Engineer: The target is an AsnC/Lrp ligand binding domain-containing transcription regulator from Atribacterota: MAVQAYILLQIQVGKAQNVKKELALYSWVIRIDRVMGPFDLILLVEAEDNQEIGERLLKEIQKIHEVKSTLTCPII

The starting binder is a nanobody: EVQLVESGGGVVQPGGSLRLSCAASGFTSGFLVMYWYRQAAGIERELIASIFSDGFEAYVDSVKGRFTISRDNSENTMYLQMNSLRAEDTGLYYCAAIIRRGRRTGRYWGQGTLVTVSS

Computed backbone of the complex, before any changes:
Amino acid sequence: MAVQAYILLQIQVGKAQNVKKELALYSWVIRIDRVMGPFDLILLVEAEDNQEIGERLLKEIQKIHEVKSTLTCPII
Amino acid sequence: EVQLVESGGGVVQPGGSLRLSCAASGFTSGFLVMYWYRQAAGIERELIASIFSDGFEAYVDSVKGRFTISRDNSENTMYLQMNSLRAEDTGLYYCAAIIRRGRRTGRYWGQGTLVTVSS
């Protein structure tokens, strides 16, 4: 059964829209909201399991230079 | 039963244009994101464009500026306008959608439509 999570991202000032455009091309990212507050983007992601979420975070999101930090919140 | 059906593929000369359609049916009301993929012979299917429910669009570099994804709100249909076509754009084009059904989501695929760019 597939699992979902929110991933909260802090992005370099002025770069959130560009990062959003890149994230929109990852098939496991199914919603992207630009928000105000301590984070700049909130993602809804879906994968086979939490291990896949972690692997894709490392391989795809964390290689984006403008991403300063991430916080992953699995949905129960 | 959600169904996606592509149409609009065909043969076109380099520099030409085609408009692909992806018609959705099956009582859907909660698209999260819709996609176009393409698959050239011997290569894995690649995502080339996406459109989210809020209207946000994204494109891979190889099609940016030439292809436009859009959605017709009244007919539950997604489009891909392809301009300035090149031989390397030849392949099967698939639409896909992520649809919310209550607390769950599902991924649905069309059958594909063939685009051939040749003189």
């Amino acid at each position: 059964m597939a699992v979902q999570a929110y991933i909260l991202l802090q992005i370099q000032v002025g770069k959130a829209q560009n990062v959003k455009k890149e994230l929109a091309l990852y098939s496991w990212v199914i919603r992207i909201d630009r928000v105000m507050g301590p984070f700049d983007l909130i993602l809804l992601v879906e994968a086979e399991d939490n291990q896949e979420i972690g692997e894709r975070l490392l391989k795809e999101i964390q290689k984006i230079h403008e991403v300063k930090s991430t916080l992953t919140c699995p949905i129960i | 039963e959600v169904q996606l059906v592509e149409s609009g593929g065909g043969v076109v000369q380099p520099g030409g244009s085609l408009r692909l359609s992806c018609a959705a049916s099956g009582f859907t009301s909660g698209f999260l994101v819709m996609y176009w993929y393409r698959q050239a012979a011997g290569i894995e299917r690649e995502l080339i464009a996406s459109i989210f429910s809020d209207g946000f669009e994204a494109y891979v570099d190889s099609v940016k500026g030439r292809f436009t994804i859009s959605r017709d709100n009244s007919e539950n249909t997604m489009y891909l306008q392809m301009n300035s076509l090149r031989a390397e754009d030849t392949g099967l084009y698939y639409c896909a959608a992520i649809i919310r059904r209550g607390r769950r989501t599902g991924r649905y695929w069309g059958q594909g439509t063939l685009v051939t760019v040749s003189s």

Where do they meet?

Analyst: Every structure and outcome here is a model's prediction, not a measurement. Numbering runs sequentially along each chain, without an antibody scheme. The site spans a target helix carrying Lys20, Lys21, Ala24 and Leu25, a loop from Tyr26 to Val29, and strands bearing Ile30, Arg31, Ile32 and Glu46. The binder's CDR2 and nearby framework cover the helix, CDR1 and CDR3 meet at Ile30, and CDR3 also reaches Ser27 and Glu46.

Engineer: Call the best design so far the incumbent. True or false: F52I with A58M changes binding very little.

Analyst: False; predicted binding deteriorates sharply. In the incumbent, binder Phe52 rests against target Ala24, Ile30, Arg31 and Ile32, and binder Ala58 against target Leu25. The mutant cannot be placed reliably, so its contacts are unknown, and neither edit can be blamed alone.

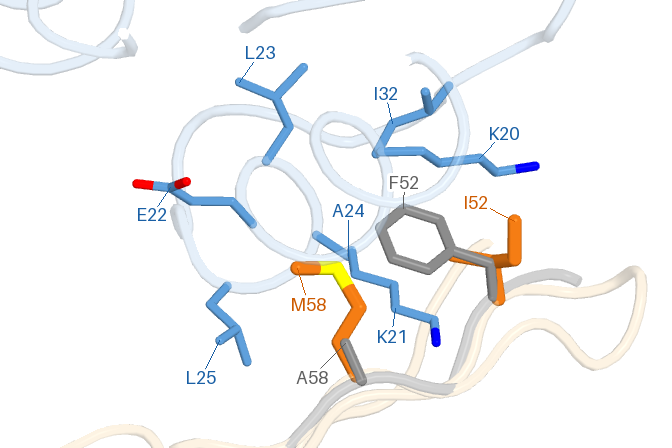
F52I and A58M are laid onto the earlier pose near target Ala24, Leu25 and Ile32, with old side chains gray, new ones orange and target residues blue. These views use one predicted model apiece and draw its polar contacts as dashes; a bond that most other predictions lack is treated as absent in the text.

Engineer: Is the S29N mutant better, worse or the same as the incumbent?

Analyst: About the same, as modelled. Neither serine nor asparagine at this CDR1 position keeps a contact with the target, which probably explains the indifference. The starting design stays.

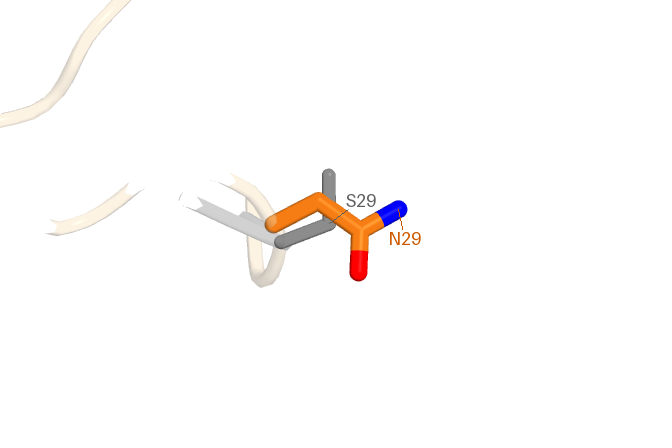
S29N is shown with no target residue near enough to draw.

Engineer: Would L32Y with Y35L count as affinity maturation?

Analyst: No, predicted affinity stays roughly flat, and neither edit is kept. In CDR1, Tyr32 retains leucine's contact with target Ile30 and adds Leu44, while Leu35 gives up tyrosine's faint touch on target Ser27, Val29 and Ile30. CDR3 gains hydrogen bonds to target Glu46 and Ile76, but binder Asp54 loses its salt bridge to Lys20. The gains and losses may cancel.

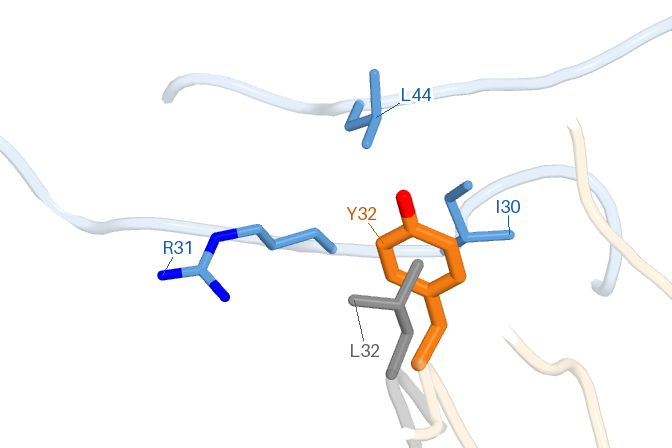
L32Y is shown beside target Ile30, Arg31 and Leu44.

Engineer: Is binding impaired by Y59T?

Analyst: Not at all; it is predicted to be enhanced, and this mutant becomes the incumbent. Tyrosine and threonine at this CDR2 position both merely graze target Leu25, so the contacts do not explain the gain.

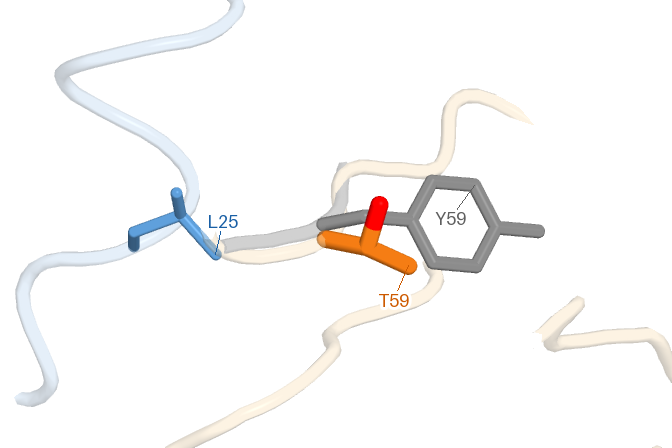
Y59T is shown beside target Leu25.

Engineer: Relative to that incumbent, is the F52L mutant tighter or looser?

Analyst: Looser, by prediction, so it is set aside. The CDR2 phenylalanine spans target Ala24, Ile30, Arg31 and Ile32, whereas leucine holds only Ile32. Binder Tyr35 settles against target Ser27, but that apparently cannot replace a ring that bridges helix and strand.

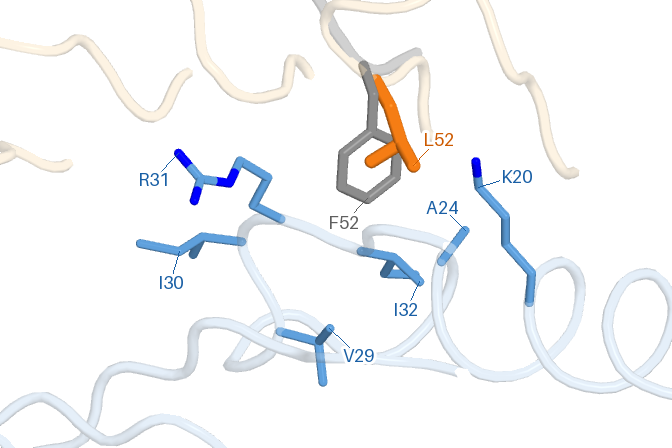
F52L is shown among target Ala24, Ile30, Arg31 and Ile32.

Engineer: True or false: R107L makes little difference to binding.

Analyst: False; computed binding deteriorates greatly. Arg107 in CDR3 hydrogen-bonds to the backbone of target Ser27, while leucine finds no lasting contact. Binder Leu47 also loses Ser27, and binder Thr105 its bond to target Gln4. The position seems to need a long, polar side chain.

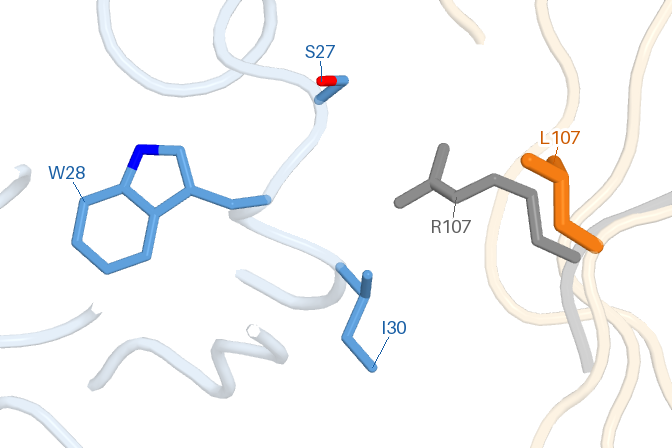
R107L is shown near target Ser27, Trp28 and Ile30.

Engineer: Does E57Q with A58M bind better, worse or the same?

Analyst: Far worse, in the prediction. In CDR2, Gln57 loses glutamate's slight contact with target Lys21. Met58 reaches target Lys21 and Ala24 as well as the Leu25 that alanine covers, so more contact need not help. Both mutants containing A58M fare very badly, which suggests limited room beside the helix, but neither isolates that edit.

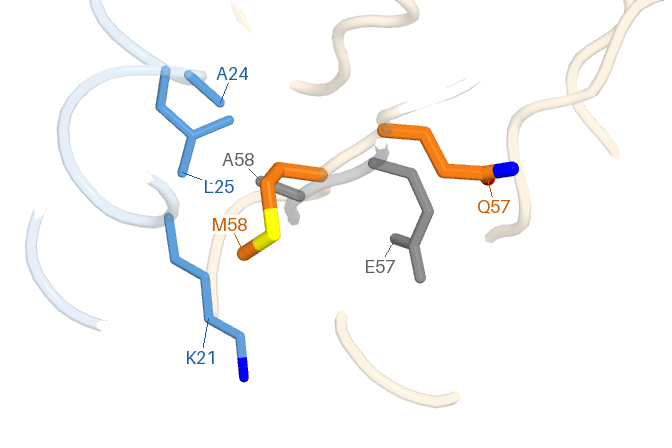
E57Q and A58M are shown beside target Lys21, Ala24 and Leu25.

Engineer: Would L32I with T105L mature affinity?

Analyst: No, the pair severely erodes predicted affinity. Binder residue 32 only brushes target Ile30 either way. In CDR3, Thr105 hydrogen-bonds to target Gln4 and Glu46, which leucine's side chain cannot do. Losing that hydroxyl is the likelier cause, though the edits are not separated. A new salt bridge from binder Arg107 to Glu46 does not rescue the mutant.

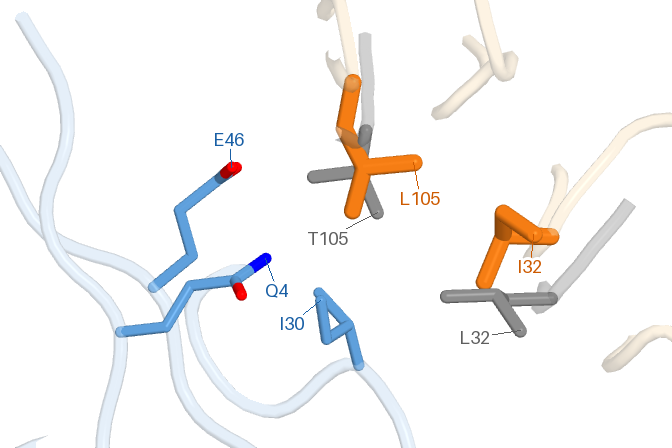
T105L and L32I are shown with target Gln4, Ile30 and Glu46.

Engineer: Is binding impaired by Y35R together with F52L?

Analyst: Not at all; modelled binding is enhanced, and both edits join Y59T in the incumbent. Binder Tyr35 bonds only to the backbone of target Ser27. Arg35 lies against Ser27 and bonds to the backbones of Ala24, Tyr26, Ser27 and Val29. Binder Leu52 touches target Ala24 and Ile32, while binder Arg107 trades Ser27 for a salt bridge with Glu46.

Since F52L alone is unfavorable, the credit points to arginine. Its guanidinium group can donate hydrogen bonds in several directions, which plausibly suits the carbonyls exposed where a helix ends in a loop.

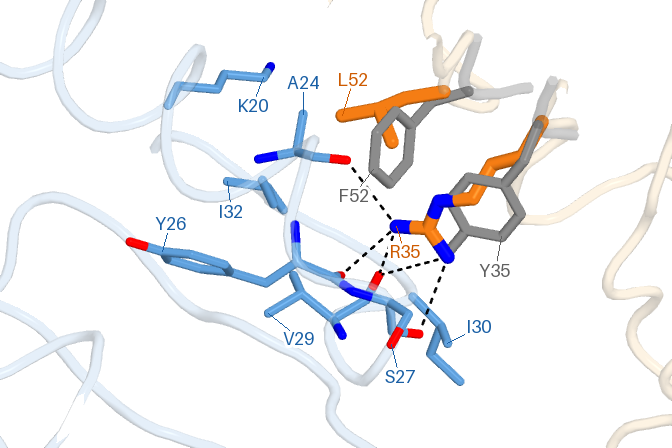
Y35R and F52L are shown with target Ala24, Tyr26, Ser27, Val29 and Ile32.

Engineer: Is the V33F mutant a tighter or a looser binder than this incumbent?

Analyst: Much looser, as computed. Val33 in CDR1 sits against target Ile30, and phenylalanine extends to Ala24, Arg31 and Ile32 too. Despite some gains nearby, binder Leu52 and Phe56 both lose Ala24, and Thr105 loses its bond to target Glu46. The ring probably wins its contacts by displacing its neighbors.

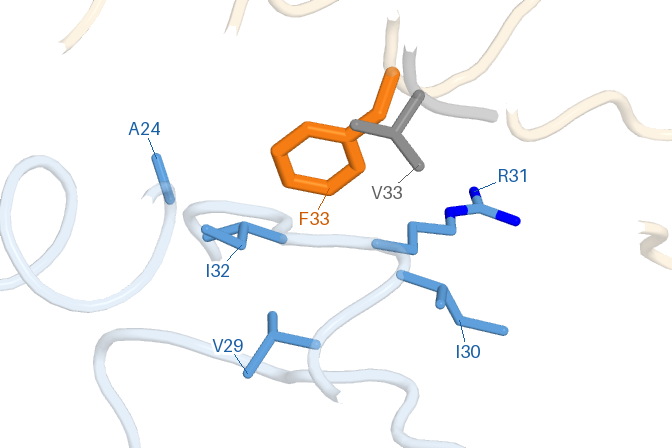
V33F is shown among target Ala24, Ile30, Arg31 and Ile32.

Engineer: True or false: I98V leaves binding nearly unchanged.

Analyst: False; predicted binding improves, and the edit is carried forward. This CDR3 residue contacts target Ile30 as either isoleucine or valine, but with valine, binder Leu32 also closes onto Ile30. Trimming the side chain may let the hydrophobic cluster fit more snugly. The gain comes even though framework Lys64 now lies near the similarly charged target Lys21.

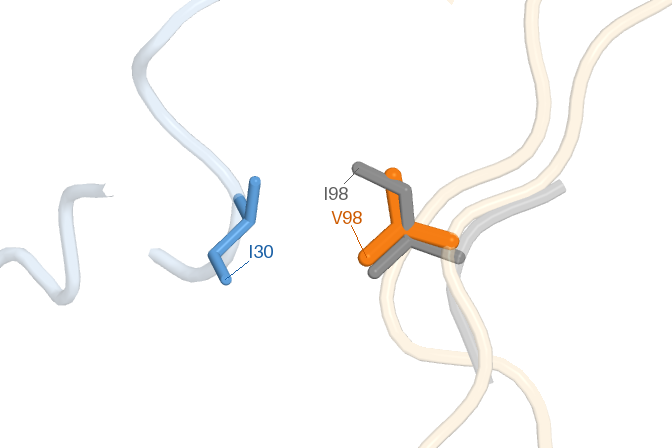
I98V is shown beside target Ile30.

Engineer: Is T59L better, worse or the same for binding?

Analyst: About the same by prediction, so Thr59 stays. Leucine, like threonine, only skims target Leu25. Binder Lys64 is no longer close to target Lys21, with no evident benefit.

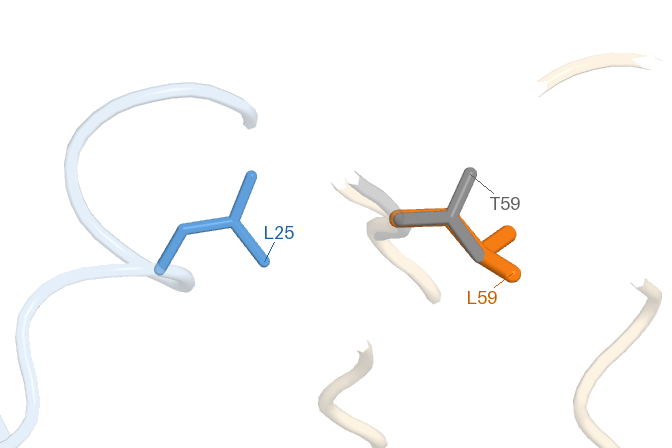
T59L is shown beside target Leu25.

Engineer: Would R35Y be an affinity-maturing edit?

Analyst: No, it erodes expected affinity. Tyrosine keeps the packing and backbone bond at target Ser27 but lacks arginine's bonds to Ala24, Tyr26 and Val29. Binder Thr105 regains target Gln4, while binder Leu52 loses Ala24 and Arg107 loses its salt bridge. This supports the inference that arginine's hold on the backbone matters.

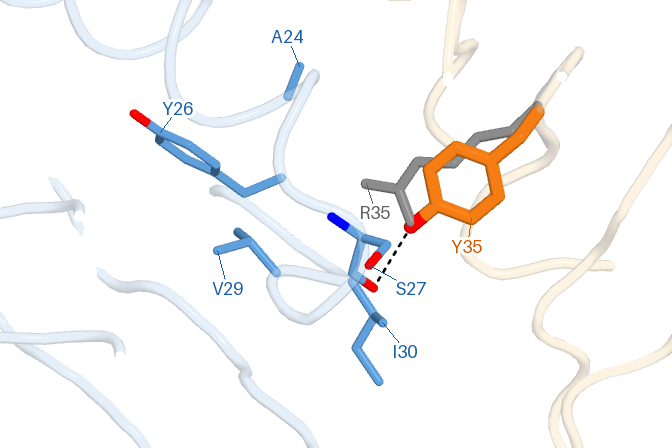
R35Y is shown with target Ala24, Tyr26, Ser27 and Val29.

Engineer: Is binding impaired when F31I accompanies R35Y?

Analyst: Yes, predicted binding is impaired relative to the incumbent. CDR1 residue 31 has no stable target contact as phenylalanine or isoleucine. Binder Tyr35 again holds only target Ser27, and Leu52 again loses target Ala24, so removing the arginine is probably explanation enough.

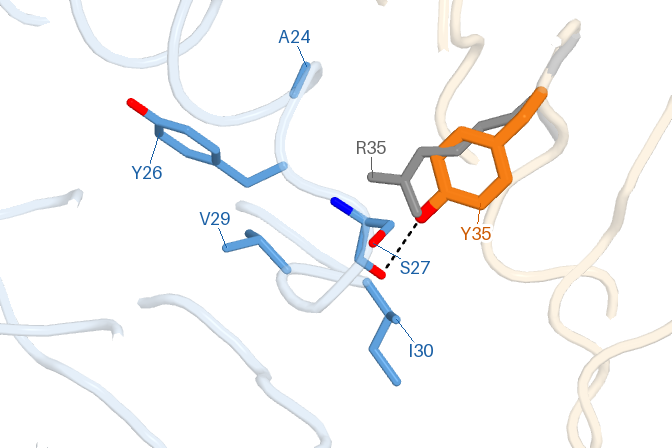
R35Y in this paired mutant is shown near target Ala24, Tyr26, Ser27 and Val29.

Engineer: With R100E and R103Y, is the mutant tighter or looser?

Analyst: Neither; computed affinity about matches the incumbent, which stays. In CDR3, Arg100 sits near target Arg31. Glutamate removes that pairing of like charges but forms no steady salt bridge, and residue 103 stays free of the target either way. The repulsion may simply cost little.

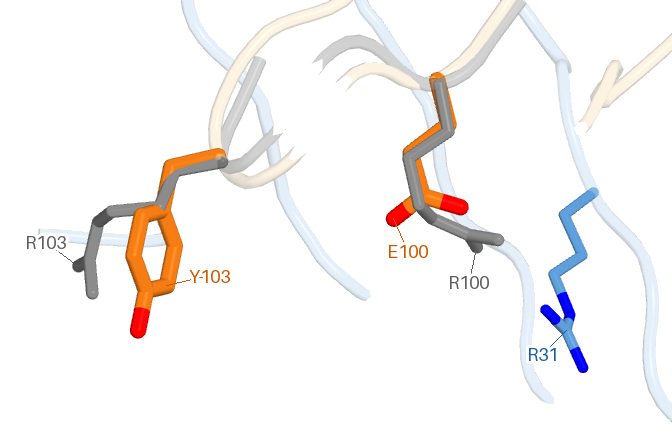
R100E and R103Y are shown with target Arg31.

Engineer: True or false: R35A changes binding very little.

Analyst: False; modelled binding deteriorates steeply. Alanine loses all of arginine's contacts with the target's helix end and loop, and binder Leu32 comes off target Ile30, although Thr105 regains target Gln4. Tyrosine's milder penalty fits with its keeping a hold on Ser27.

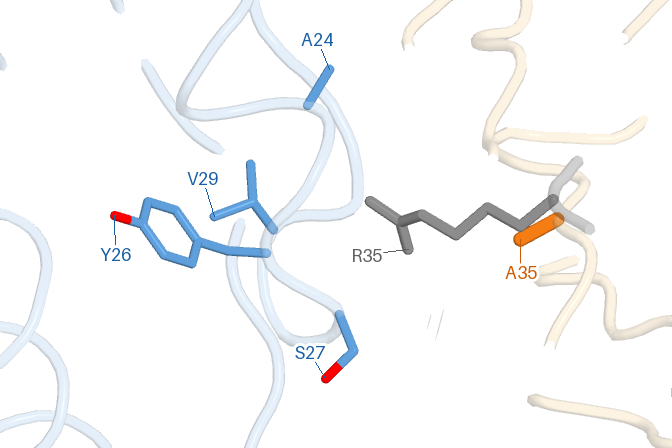
R35A is shown with target Ala24, Tyr26, Ser27 and Val29.

Engineer: Is the F56W mutant better, worse or the same as the incumbent?

Analyst: Worse, the prediction says. Phe56 in CDR2 lies along target Gln17, Lys20, Lys21 and Ala24. Tryptophan keeps the others but loses Ala24, perhaps because its larger ring fits less closely into the space above that small residue.

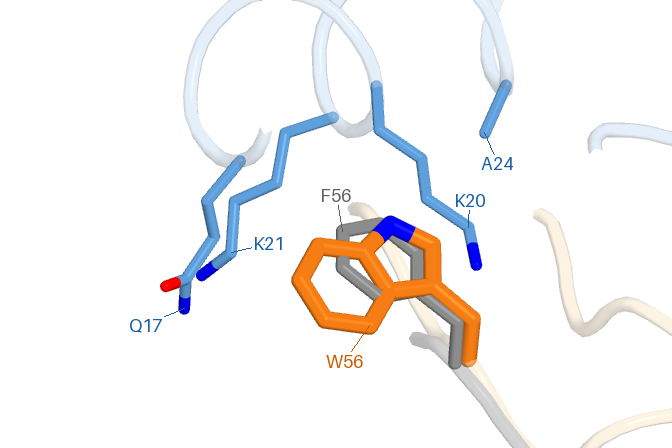
F56W is shown against target Gln17, Lys20, Lys21 and Ala24.

Engineer: Which design comes out best overall?

Analyst: The one carrying Y35R, F52L, Y59T and I98V, which has a confidently modelled interface and is predicted to bind far better than the start: EVQLVESGGGVVQPGGSLRLSCAASGFTSGFLVMRWYRQAAGIERELIASILSDGFEATVDSVKGRFTISRDNSENTMYLQMNSLRAEDTGLYYCAAVIRRGRRTGRYWGQGTLVTVSS

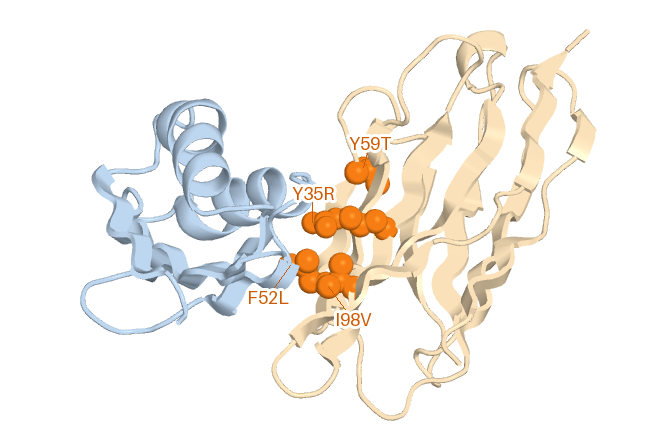
The final complex is shown with the target pale blue, the binder pale orange and the side chains changed from the start as orange spheres.

Engineer: What does this target want from a binder?

Analyst: The predictions favor arginine at binder position 35, bonding to the target backbone where helix turns into loop. Around target Ile30 they favor modest aliphatic side chains, namely Leu32, Val33 and Val98. Along the helix, the favored binder places Phe56, Ala58, Leu47 and Val60, with Ser50 bonding to target Ala24 and Asp54 pairing with target Lys20. Binder Thr105 and Arg107 supply polar partners for target Glu46. Threonine is preferred to tyrosine at 59 for unclear reasons, and Leu52 is supported only alongside Arg35.

The predictions argue against replacing Arg35, putting leucine at 107, or adding bulk with Phe33 or Trp56. Met58 and Leu105 also look risky, though only from paired edits. On this surface, a larger hydrophobic side chain can touch more of the target and still weaken predicted binding.